# Reading an antibody interface with a Rieske domain protein

The target is a Rieske domain-containing protein from Bacilli: MTKIFATKKSKLIPRVGRLITVDGKNIAIFQTTSGSIHALADYCPLTEAPILEGIVSGDFLYEPMREYKISLVTGEIQEPDEGQVTVYPVELSGEDIYLEV

The starting binder is an antibody Fv: VH: EVQLVESGAEVKKPGSSVKVSCKASGDTLNILGISWVRQAPGQGLEWMGGIVTVLGYTNYAQKFQGRVTITADESTSTAYMELSSLRSEDTAVYYCARGGFKSGEEISFSILFNVWGQGTTVTVSS VL: QSALTQPASVSGSLGQSVTISCTGSSSNIGYYGSVSWYQQHPGKAPNLMIYDTVRRSGVSNRFSGSKSGNTASLTISGLQAEDEADYYCSSRGEDNTAVFGGGTKLTVL

Computed backbone of the complex, before any changes:
Amino acid sequence: MTKIFATKKSKLIPRVGRLITVDGKNIAIFQTTSGSIHALADYCPLTEAPILEGIVSGDFLYEPMREYKISLVTGEIQEPDEGQVTVYPVELSGEDIYLEV
Amino acid sequence: EVQLVESGAEVKKPGSSVKVSCKASGDTLNILGISWVRQAPGQGLEWMGGIVTVLGYTNYAQKFQGRVTITADESTSTAYMELSSLRSEDTAVYYCARGGFKSGEEISFSILFNVWGQGTTVTVSS
Amino acid sequence: QSALTQPASVSGSLGQSVTISCTGSSSNIGYYGSVSWYQQHPGKAPNLMIYDTVRRSGVSNRFSGSKSGNTASLTISGLQAEDEADYYCSSRGEDNTAVFGGGTKLTVL
């Protein structure tokens, strides 16, 4: 896994996804109201569509096309559905956010 | 679930202004991009502009530059569209819609309008 | 400003398939992830049906979206009476704007 600079913490808006592209991969970065930071692939396997514009509530994301509930922490699509969105480890160093891709 | 509820129908005289409200359910307005789309009788949909409420960023279609103002009031979870110098051609149904917010290197409006208000009829007649 | 061109009307008989086209340019339809489709019944707000090829929750698999070059297509198979409506495509416009096509009236015969 490679550690890559993604963005600064000051660029994140709570509950609003921020898109970055690394090595042709689209990654959505979210900050929750509690301040936790999560990076997920901008792709839902059940819809085959982006998740970036979903609604964040607590540690969950409701994706925009079918409202699948996705854990920001684990990437797991919640019951009664099944699936996994890739989660990238996040490291915060001062104001700098790094991803392990 | 996000819901958008618009203000009631308006009858206006030429030269006046109209301000249509769009109330979002709960406190969700602060994370929404809200667009305004109008439809004249028998005509198609026409995007007027939008706001990214958390940033206060607005953008307007060139046709409406100078006549339209889109604002938001976070305390009431309500977005507004005001159209000035009304003419009979402005008679239309005015919709608000959730236009997704894309953040990245540049701010952009999304074409993913997945929630719509019920529409507000504005009639401009002398 | 880039315009999206749709046929003004299409028609088909019950059980048949129809295709509604939406033609733009490389800066909108031809751009990745840049088309959505809306159904509007008389007196109702538009309803998002498809983003690119992805159907919204509750949309029948009789509706499918595709695109090739600068043209997107909405195909409706097994036509039913309730499919009679107006259909709009939307794509990106210039300077962080959105545009709609002129709309297509579908008549089910």

Heavy-chain residues carry the prefix H:, light-chain residues L:, and target residues none. Numbering runs sequentially along each chain. None of these binders has been made or assayed, so all structures and outcomes are predictions.

The site consists mostly of loops. The heavy chain covers Ile13, Arg15 and Val16, and its CDR-H3 loop reaches the strand residues Arg18 and Leu19 as well as Leu52 and Glu53. The light chain's CDR-L2 and adjoining framework meet Thr47, Ala49, Met65 and Arg66. Each variant is built on and compared with the reference, the best design so far.

## CDR-L2 at Arg66 and the heavy-chain loops

With isoleucine in place of H:Leu55 and tyrosine in place of L:Arg55, the binder is predicted to hold the target about as tightly. Isoleucine rests against Ile13 as leucine does. Tyrosine keeps the backbone hydrogen bond to Arg66 and replaces a close approach of positive charges with side-chain contact, yet the pair brings no net gain. The reference stays.

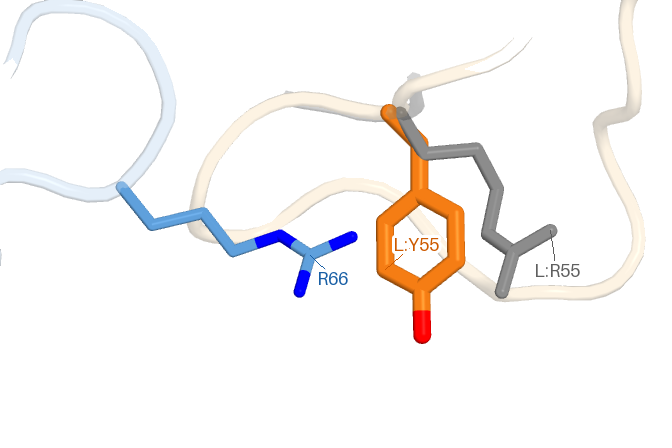
Tyrosine (orange) in place of L:Arg55 (gray), with the target's Arg66 in blue. In every panel, a dashed line is a polar contact in that particular model; only those that persist from model to model count as bonds in the text.

For binding, glycine in place of H:Phe101 together with lysine in place of H:Gly104 is predicted to be harmful. The phenyl ring covers Val16, whereas glycine only grazes Val16 and Glu53. Lysine keeps the backbone bond to Arg18 and reaches Leu19, while H:Lys102 gains a salt bridge to Glu53 and H:Ser103 a backbone bond to Gly17. Losing either the ring or the flexibility of H:Gly104 could outweigh these additions.

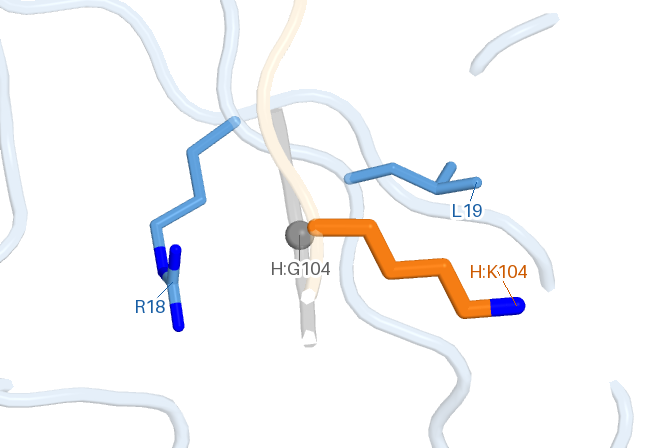
Lysine in place of H:Gly104, beside the target's Arg18 and Leu19.

Glycine in place of L:Arg55 leaves modelled target engagement comparable to the reference. The hydrogen bond to Arg66 survives because it comes from the binder's backbone, and L:Tyr51 picks up Pro50. The arginine side chain seems dispensable.

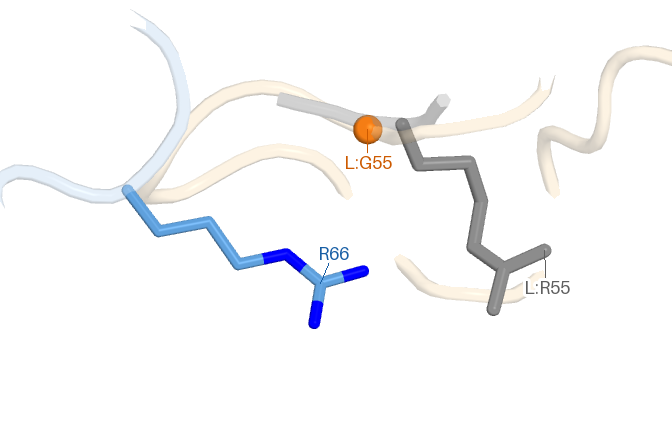
Glycine in place of L:Arg55, near the target's Arg66.

With tyrosine alone in place of L:Arg55, the binder is expected to bind about as tightly. In this model tyrosine has no stable contact. L:Tyr51 gains Pro50, but H:Ser103 loses its backbone bond to Leu19, and L:Val54 and L:Ser57 let go of Met65. The same tyrosine touches Arg66 in the earlier model, a reason to treat any single modelled contact cautiously.

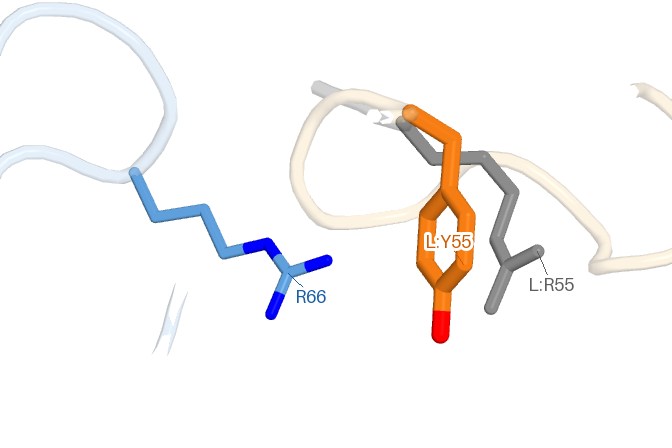
Tyrosine in place of L:Arg55, shown with the target's Arg66.

For predicted binding, tryptophan in place of H:Ile31 with leucine in place of H:Lys102 is inconsequential. Tryptophan gives up isoleucine's contacts with Arg15 and Val16, while leucine keeps Leu52 and adds Glu53. Some packing on Ile13, Met65 and Arg66 also disappears. The contacts do not explain why these losses are tolerated, and the starting design remains the reference.

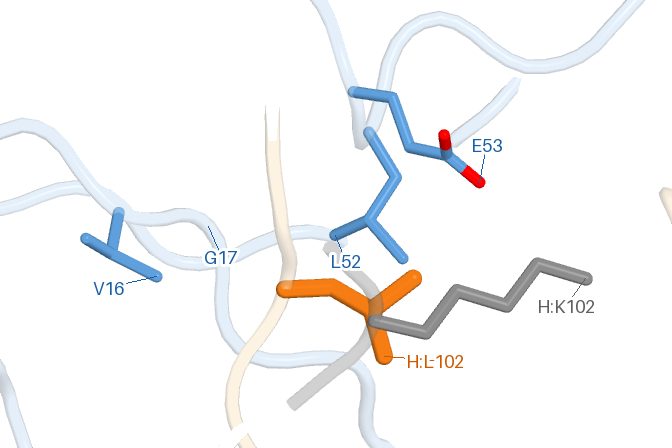
Leucine in place of H:Lys102, among the target's Val16, Gly17, Leu52 and Glu53.

## CDR-H3 between Arg18 and Glu53

With arginine in place of H:Lys102 and leucine in place of H:Ser103, the binder is predicted to bind far more tightly. Arginine still lies on Leu52, and now also packs against Glu53 and forms a salt bridge with it. Leucine trades serine's hydrogen bond to Arg18 for packing and preserves the backbone pairing with Leu19, although H:Leu112 loses Met65.

A guanidinium group pairs well with a carboxylate, and the aliphatic stem of Arg18 offers leucine a nonpolar surface. Either may contribute, but their effects are not separated here. Both mutations enter the reference.

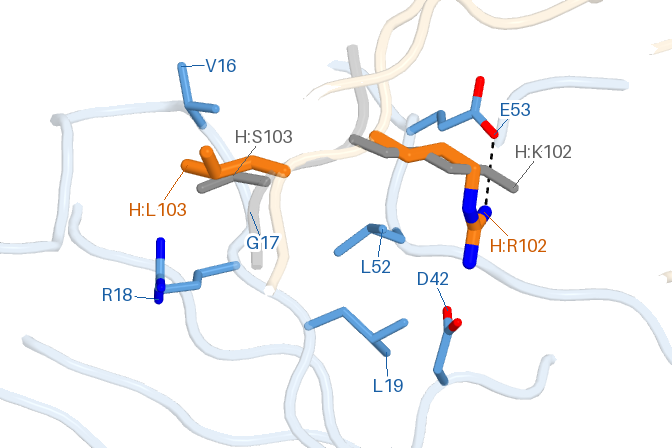
Arginine in place of H:Lys102 and leucine in place of H:Ser103, with target residues including Arg18, Leu19, Asp42, Leu52 and Glu53.

Arginine in place of H:Gly100 with glycine in place of H:Leu103 reduces modelled engagement. Where H:Gly100 only brushes Glu53, arginine bonds to its backbone and leans on it and Ile55. Glycine at H:103, however, exchanges the Arg18 packing and Leu19 pairing for a backbone bond to Gly17. H:Ile31 loses Val16 and H:Val54 loses Ile13, while L:Tyr32 gains Asn26. A poorer grip on the strand is a plausible cause, and neither mutation is kept.

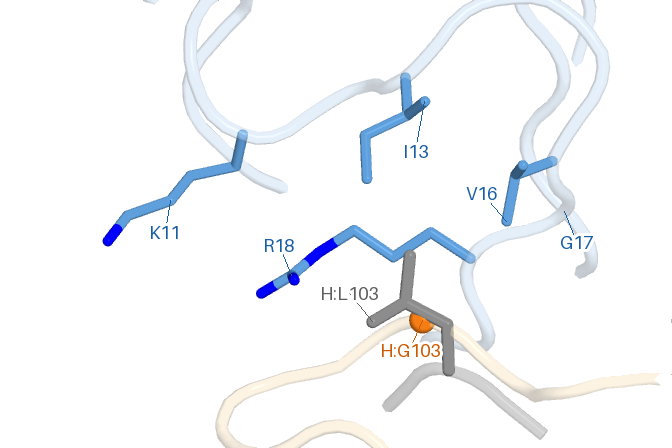
Glycine in place of H:Leu103, with the target's Lys11, Ile13, Val16, Gly17 and Arg18.

## The light chain around Met65 and Thr47

For binding, lysine in place of L:Arg56 is predicted to make little difference. Arginine hardly reaches Met65 in the current reference, whereas lysine settles against it with the same charge. The closer contact brings no evident benefit, so arginine stays.

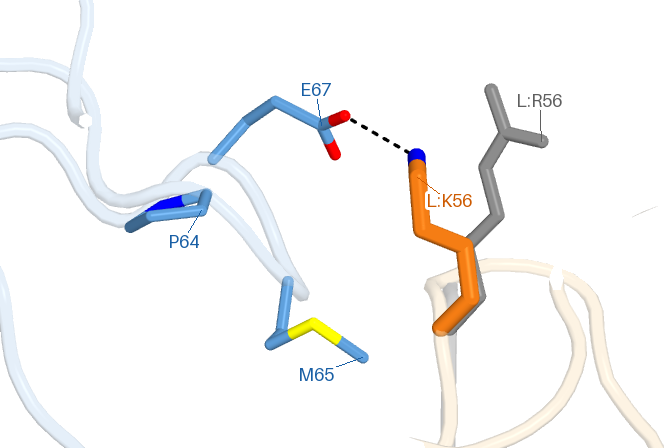
Lysine in place of L:Arg56, near the target's Pro64, Met65 and Glu67.

With alanine in place of H:Ser110 and histidine in place of L:Ser57, the binder is expected to bind less tightly. Alanine lacks the hydroxyl that bonds to Glu53, and histidine lies against Arg66 without serine's backbone bond to Met65. H:Ile31 gains Ile55 and H:Arg98 bonds to the Glu53 backbone, apparently without compensating. Either serine could account for the decline, and both are retained.

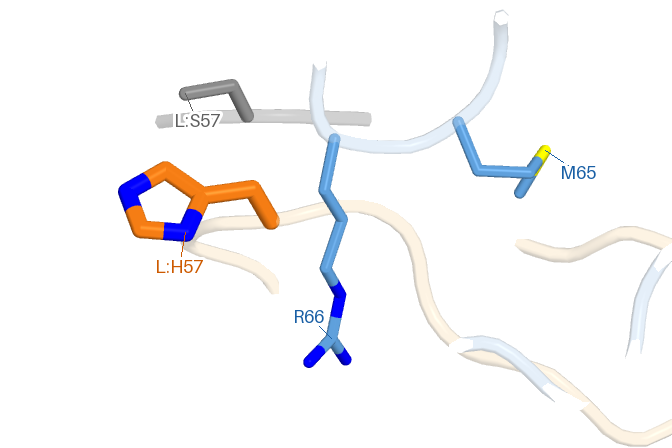
Histidine in place of L:Ser57, beside the target's Met65 and Arg66.

Threonine in place of L:Gly93 improves computed engagement and joins the reference. Neither residue at this CDR-L3 position has a lasting contact with the target, so the contacts do not explain the gain. A branched side chain restricts the backbone more than glycine does and might steady the loop, but that is conjecture.

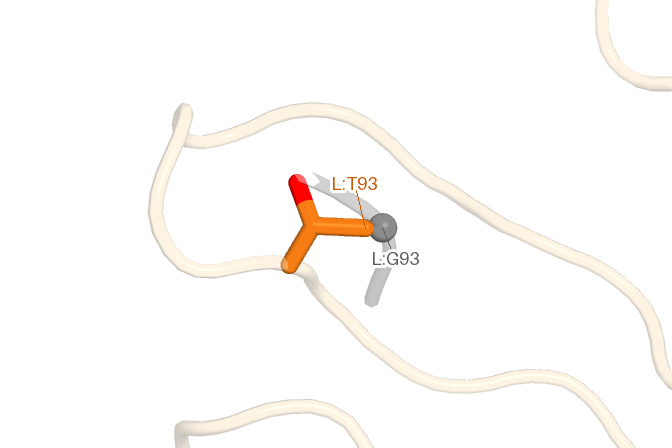
Threonine in place of L:Gly93, with no target residue near enough to be drawn.

For binding, isoleucine in place of H:Val52 with alanine in place of L:Val54 is predicted to be beneficial. The CDR-H2 position makes no consistent target contact before or after. In CDR-L2, valine touches Thr47 and Met65, and alanine only Thr47. The smaller residue may let the loop sit more comfortably, or isoleucine may act indirectly. Both are carried forward.

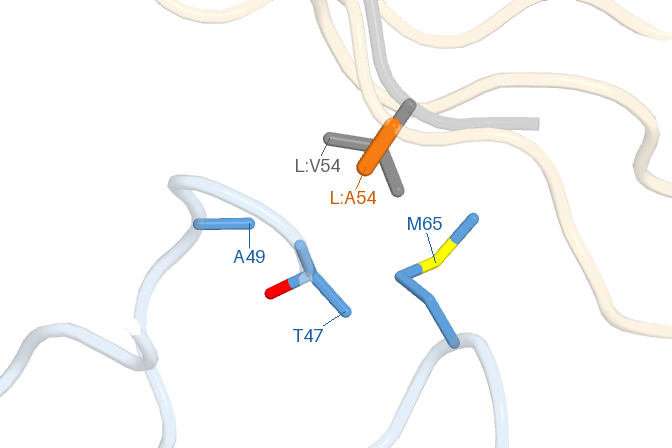
Alanine in place of L:Val54, facing the target's Thr47, Ala49 and Met65.

With phenylalanine in place of L:Ala54, the binder is predicted to bind far less tightly. The ring meets Glu48 and Ala49 instead of Thr47. L:Leu48 loses Met65, and H:Arg102 loses a salt bridge to Asp42 that it makes in the current reference. New heavy-chain contacts with Ile13, Glu53 and Ile55 do not make up the difference. Such widespread changes from one mutation suggest that bulk here shifts the whole Fv, and alanine stays.

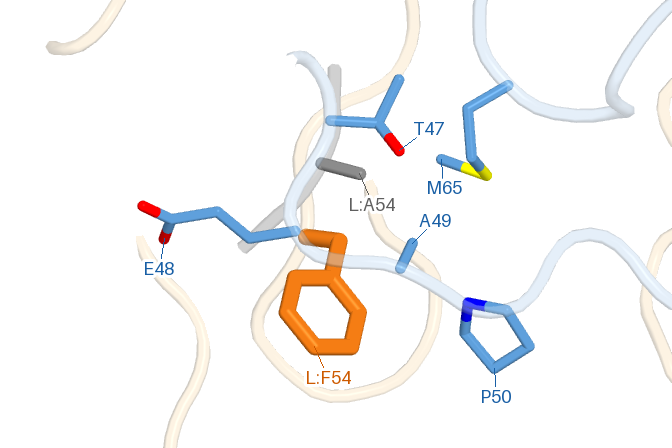
Phenylalanine in place of L:Ala54, with the target's Thr47, Glu48, Ala49, Pro50 and Met65.

## Across CDR-H3 and CDR-L2

Arginine in place of H:Phe101 with tyrosine in place of L:Ser57 sharply reduces modelled engagement. Arginine leaves Val16 for Leu52 and Glu53, and its neighbor H:Arg102 loses its hold on Asp42 and Glu53, perhaps because the adjacent positive charges compete. Tyrosine keeps the Arg66 contact but not the backbone bond to Met65. H:Arg98 and H:Asn114 gain bonds to the backbones of Glu53 and Pro64, respectively. Either mutation could drive the loss, and neither is kept.

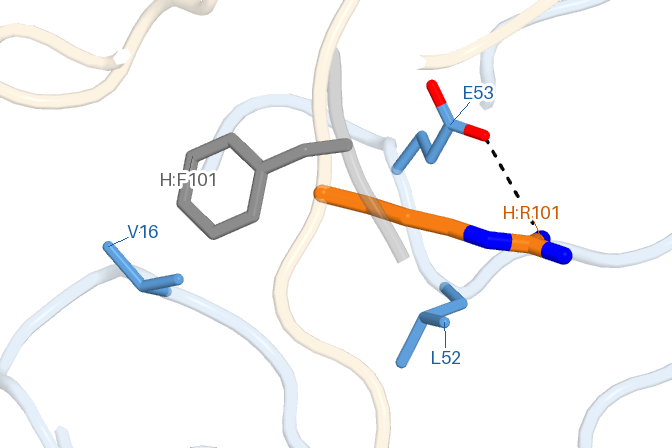
Arginine in place of H:Phe101, near the target's Val16, Leu52 and Glu53.

For predicted binding, glycine in place of H:Leu103 with alanine in place of H:Ile107 is very harmful. Glycine merely skims Gly17, giving up the Arg18 packing and Leu19 pairing, and H:Gly104 loses its bond to Arg18. Neither residue at H:107 holds the target, though isoleucine could support the loop. Both variants with glycine at H:103 lose the Leu19 pairing and fare worse, which suggests a role for leucine without isolating it.

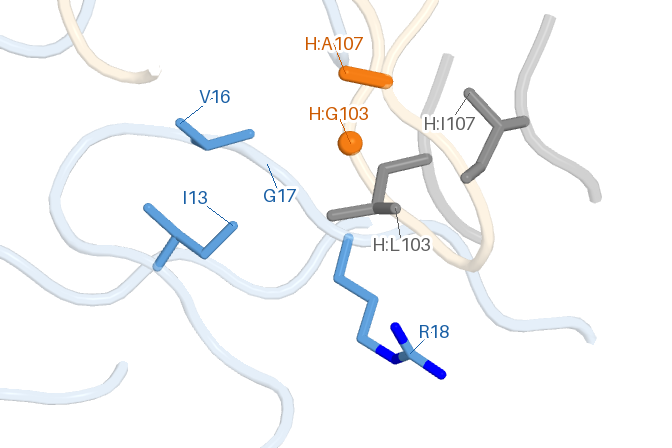
Glycine in place of H:Leu103 and alanine in place of H:Ile107, with the target's Ile13, Val16, Gly17 and Arg18.

With tyrosine in place of L:Ala54 and threonine in place of L:Ser57, the binder is expected to bind much less tightly. Tyrosine moves off Thr47 onto Glu48, Ala49 and Pro50. Threonine replaces serine's backbone pairing with hydrogen bonds to Arg66 and the Met65 backbone. The heavy chain adds contacts with Val16 and Pro64, but L:Tyr51 loses Pro50, L:Arg55 loses Arg66 and H:Arg102 loses Asp42. The resemblance to the phenylalanine variant points to the large ring, although threonine may contribute. The reference stands.

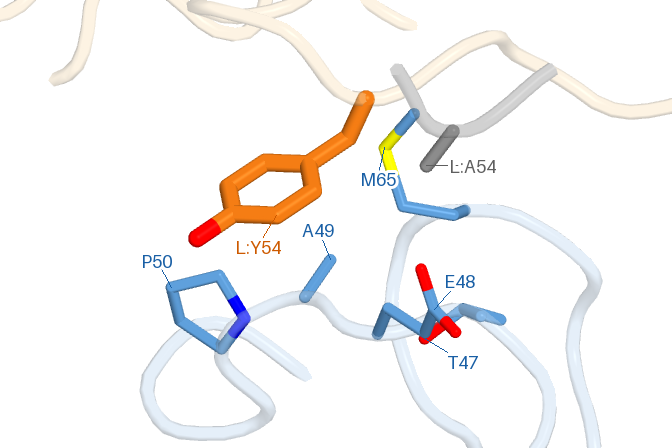
Tyrosine in place of L:Ala54, with the target's Thr47, Glu48, Ala49, Pro50 and Met65.

Lysine alone in place of H:Gly104 lowers computed engagement. As before, it keeps the backbone bond to Arg18 and adds Leu19. H:Arg102 loses its salt bridges and L:Ala54 leaves Thr47, while L:Arg92 and H:Leu112 take up Glu53 and H:Asn114 bonds to Pro64. Glycine, which stays, may permit a loop shape that lysine disfavors, consistent with both variants at this position.

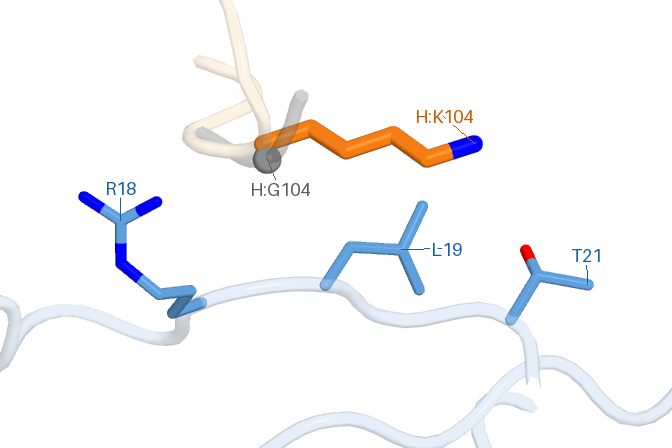
Lysine in place of H:Gly104, beside the target's Arg18, Leu19 and Thr21.

## CDR-H1 and the light-chain framework

For binding, tryptophan alone in place of H:Ile31 is predicted to be inconsequential. Isoleucine touches Arg15 and Val16, and tryptophan only Arg15. Together with the earlier tryptophan variant, this suggests a position that tolerates bulk without profiting from it. Isoleucine is retained.

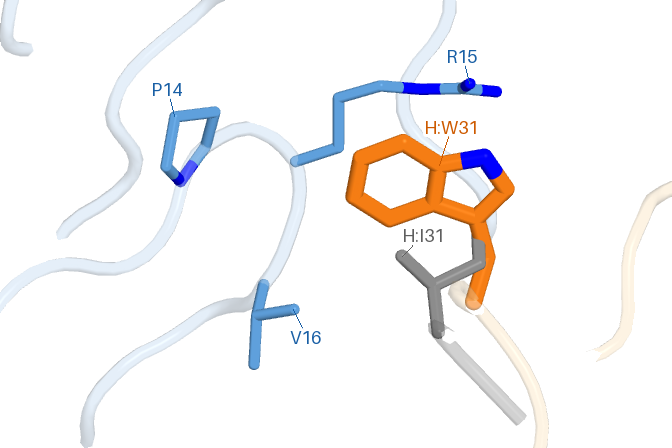
Tryptophan in place of H:Ile31, near the target's Pro14, Arg15 and Val16.

With alanine in place of L:Tyr51, the binder is predicted to bind about as tightly. This framework position keeps Met65 but loses Pro50, and L:Ala54 slips off Thr47. Neither lost contact appears essential, and the reference is unchanged.

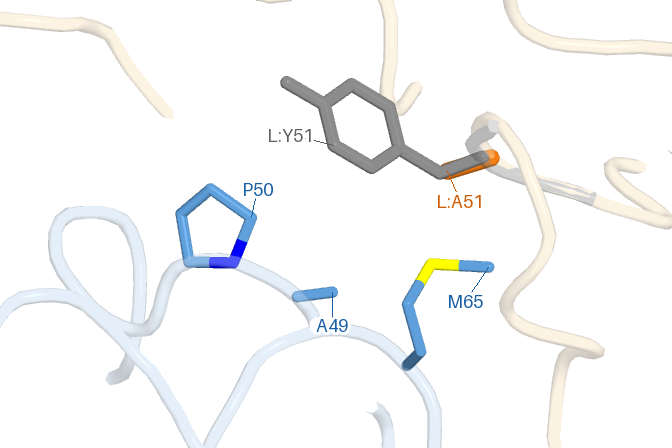
Alanine in place of L:Tyr51, with the target's Ala49, Pro50 and Met65.

## The whole interface

The best design carries H:Ile52, H:Arg102, H:Leu103, L:Ala54 and L:Thr93. It is predicted to bind far better than the start, and its interface is modelled with confidence.

Its sequence is: VH: EVQLVESGAEVKKPGSSVKVSCKASGDTLNILGISWVRQAPGQGLEWMGGIITVLGYTNYAQKFQGRVTITADESTSTAYMELSSLRSEDTAVYYCARGGFRLGEEISFSILFNVWGQGTTVTVSS VL: QSALTQPASVSGSLGQSVTISCTGSSSNIGYYGSVSWYQQHPGKAPNLMIYDTARRSGVSNRFSGSKSGNTASLTISGLQAEDEADYYCSSRTEDNTAVFGGGTKLTVL

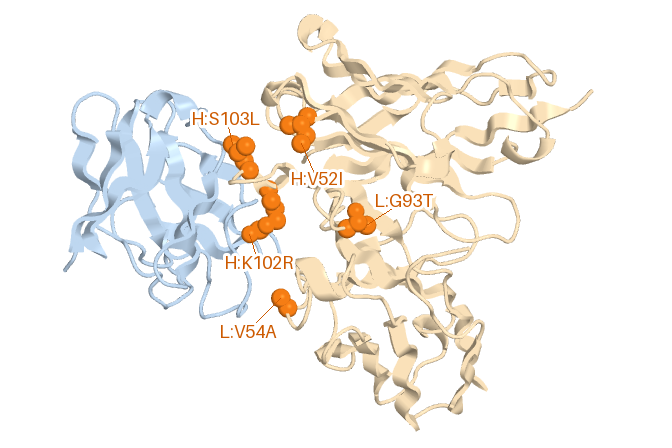
The final complex, with the target pale blue, the binder pale orange and side chains that differ from the start as orange spheres.

The predictions favor a CDR-H3 that holds both the target's strand and its nearby acidic residues. That means arginine at H:102 for Asp42 and Glu53, together with leucine at H:103 lying along Arg18 and pairing with the Leu19 backbone. Glycine is preferred to lysine at H:104. The aromatic H:Phe101 over Val16 and the hydroxyl of H:Ser110 at Glu53 seem worth keeping, though the evidence comes only from paired mutations.

On the light chain, the models favor a small residue at L:54 and strongly disfavor an aromatic ring there. Serine at L:57, with its backbone paired to Met65, is the safest choice, again judging from paired mutations. Threonine at L:93 helps without a steady target contact, while H:31, H:55, L:51, L:55 and L:56 tolerate the replacements tried. Above all, the predictions argue against adding contacts at the expense of those made by H:Arg102 and H:Leu103.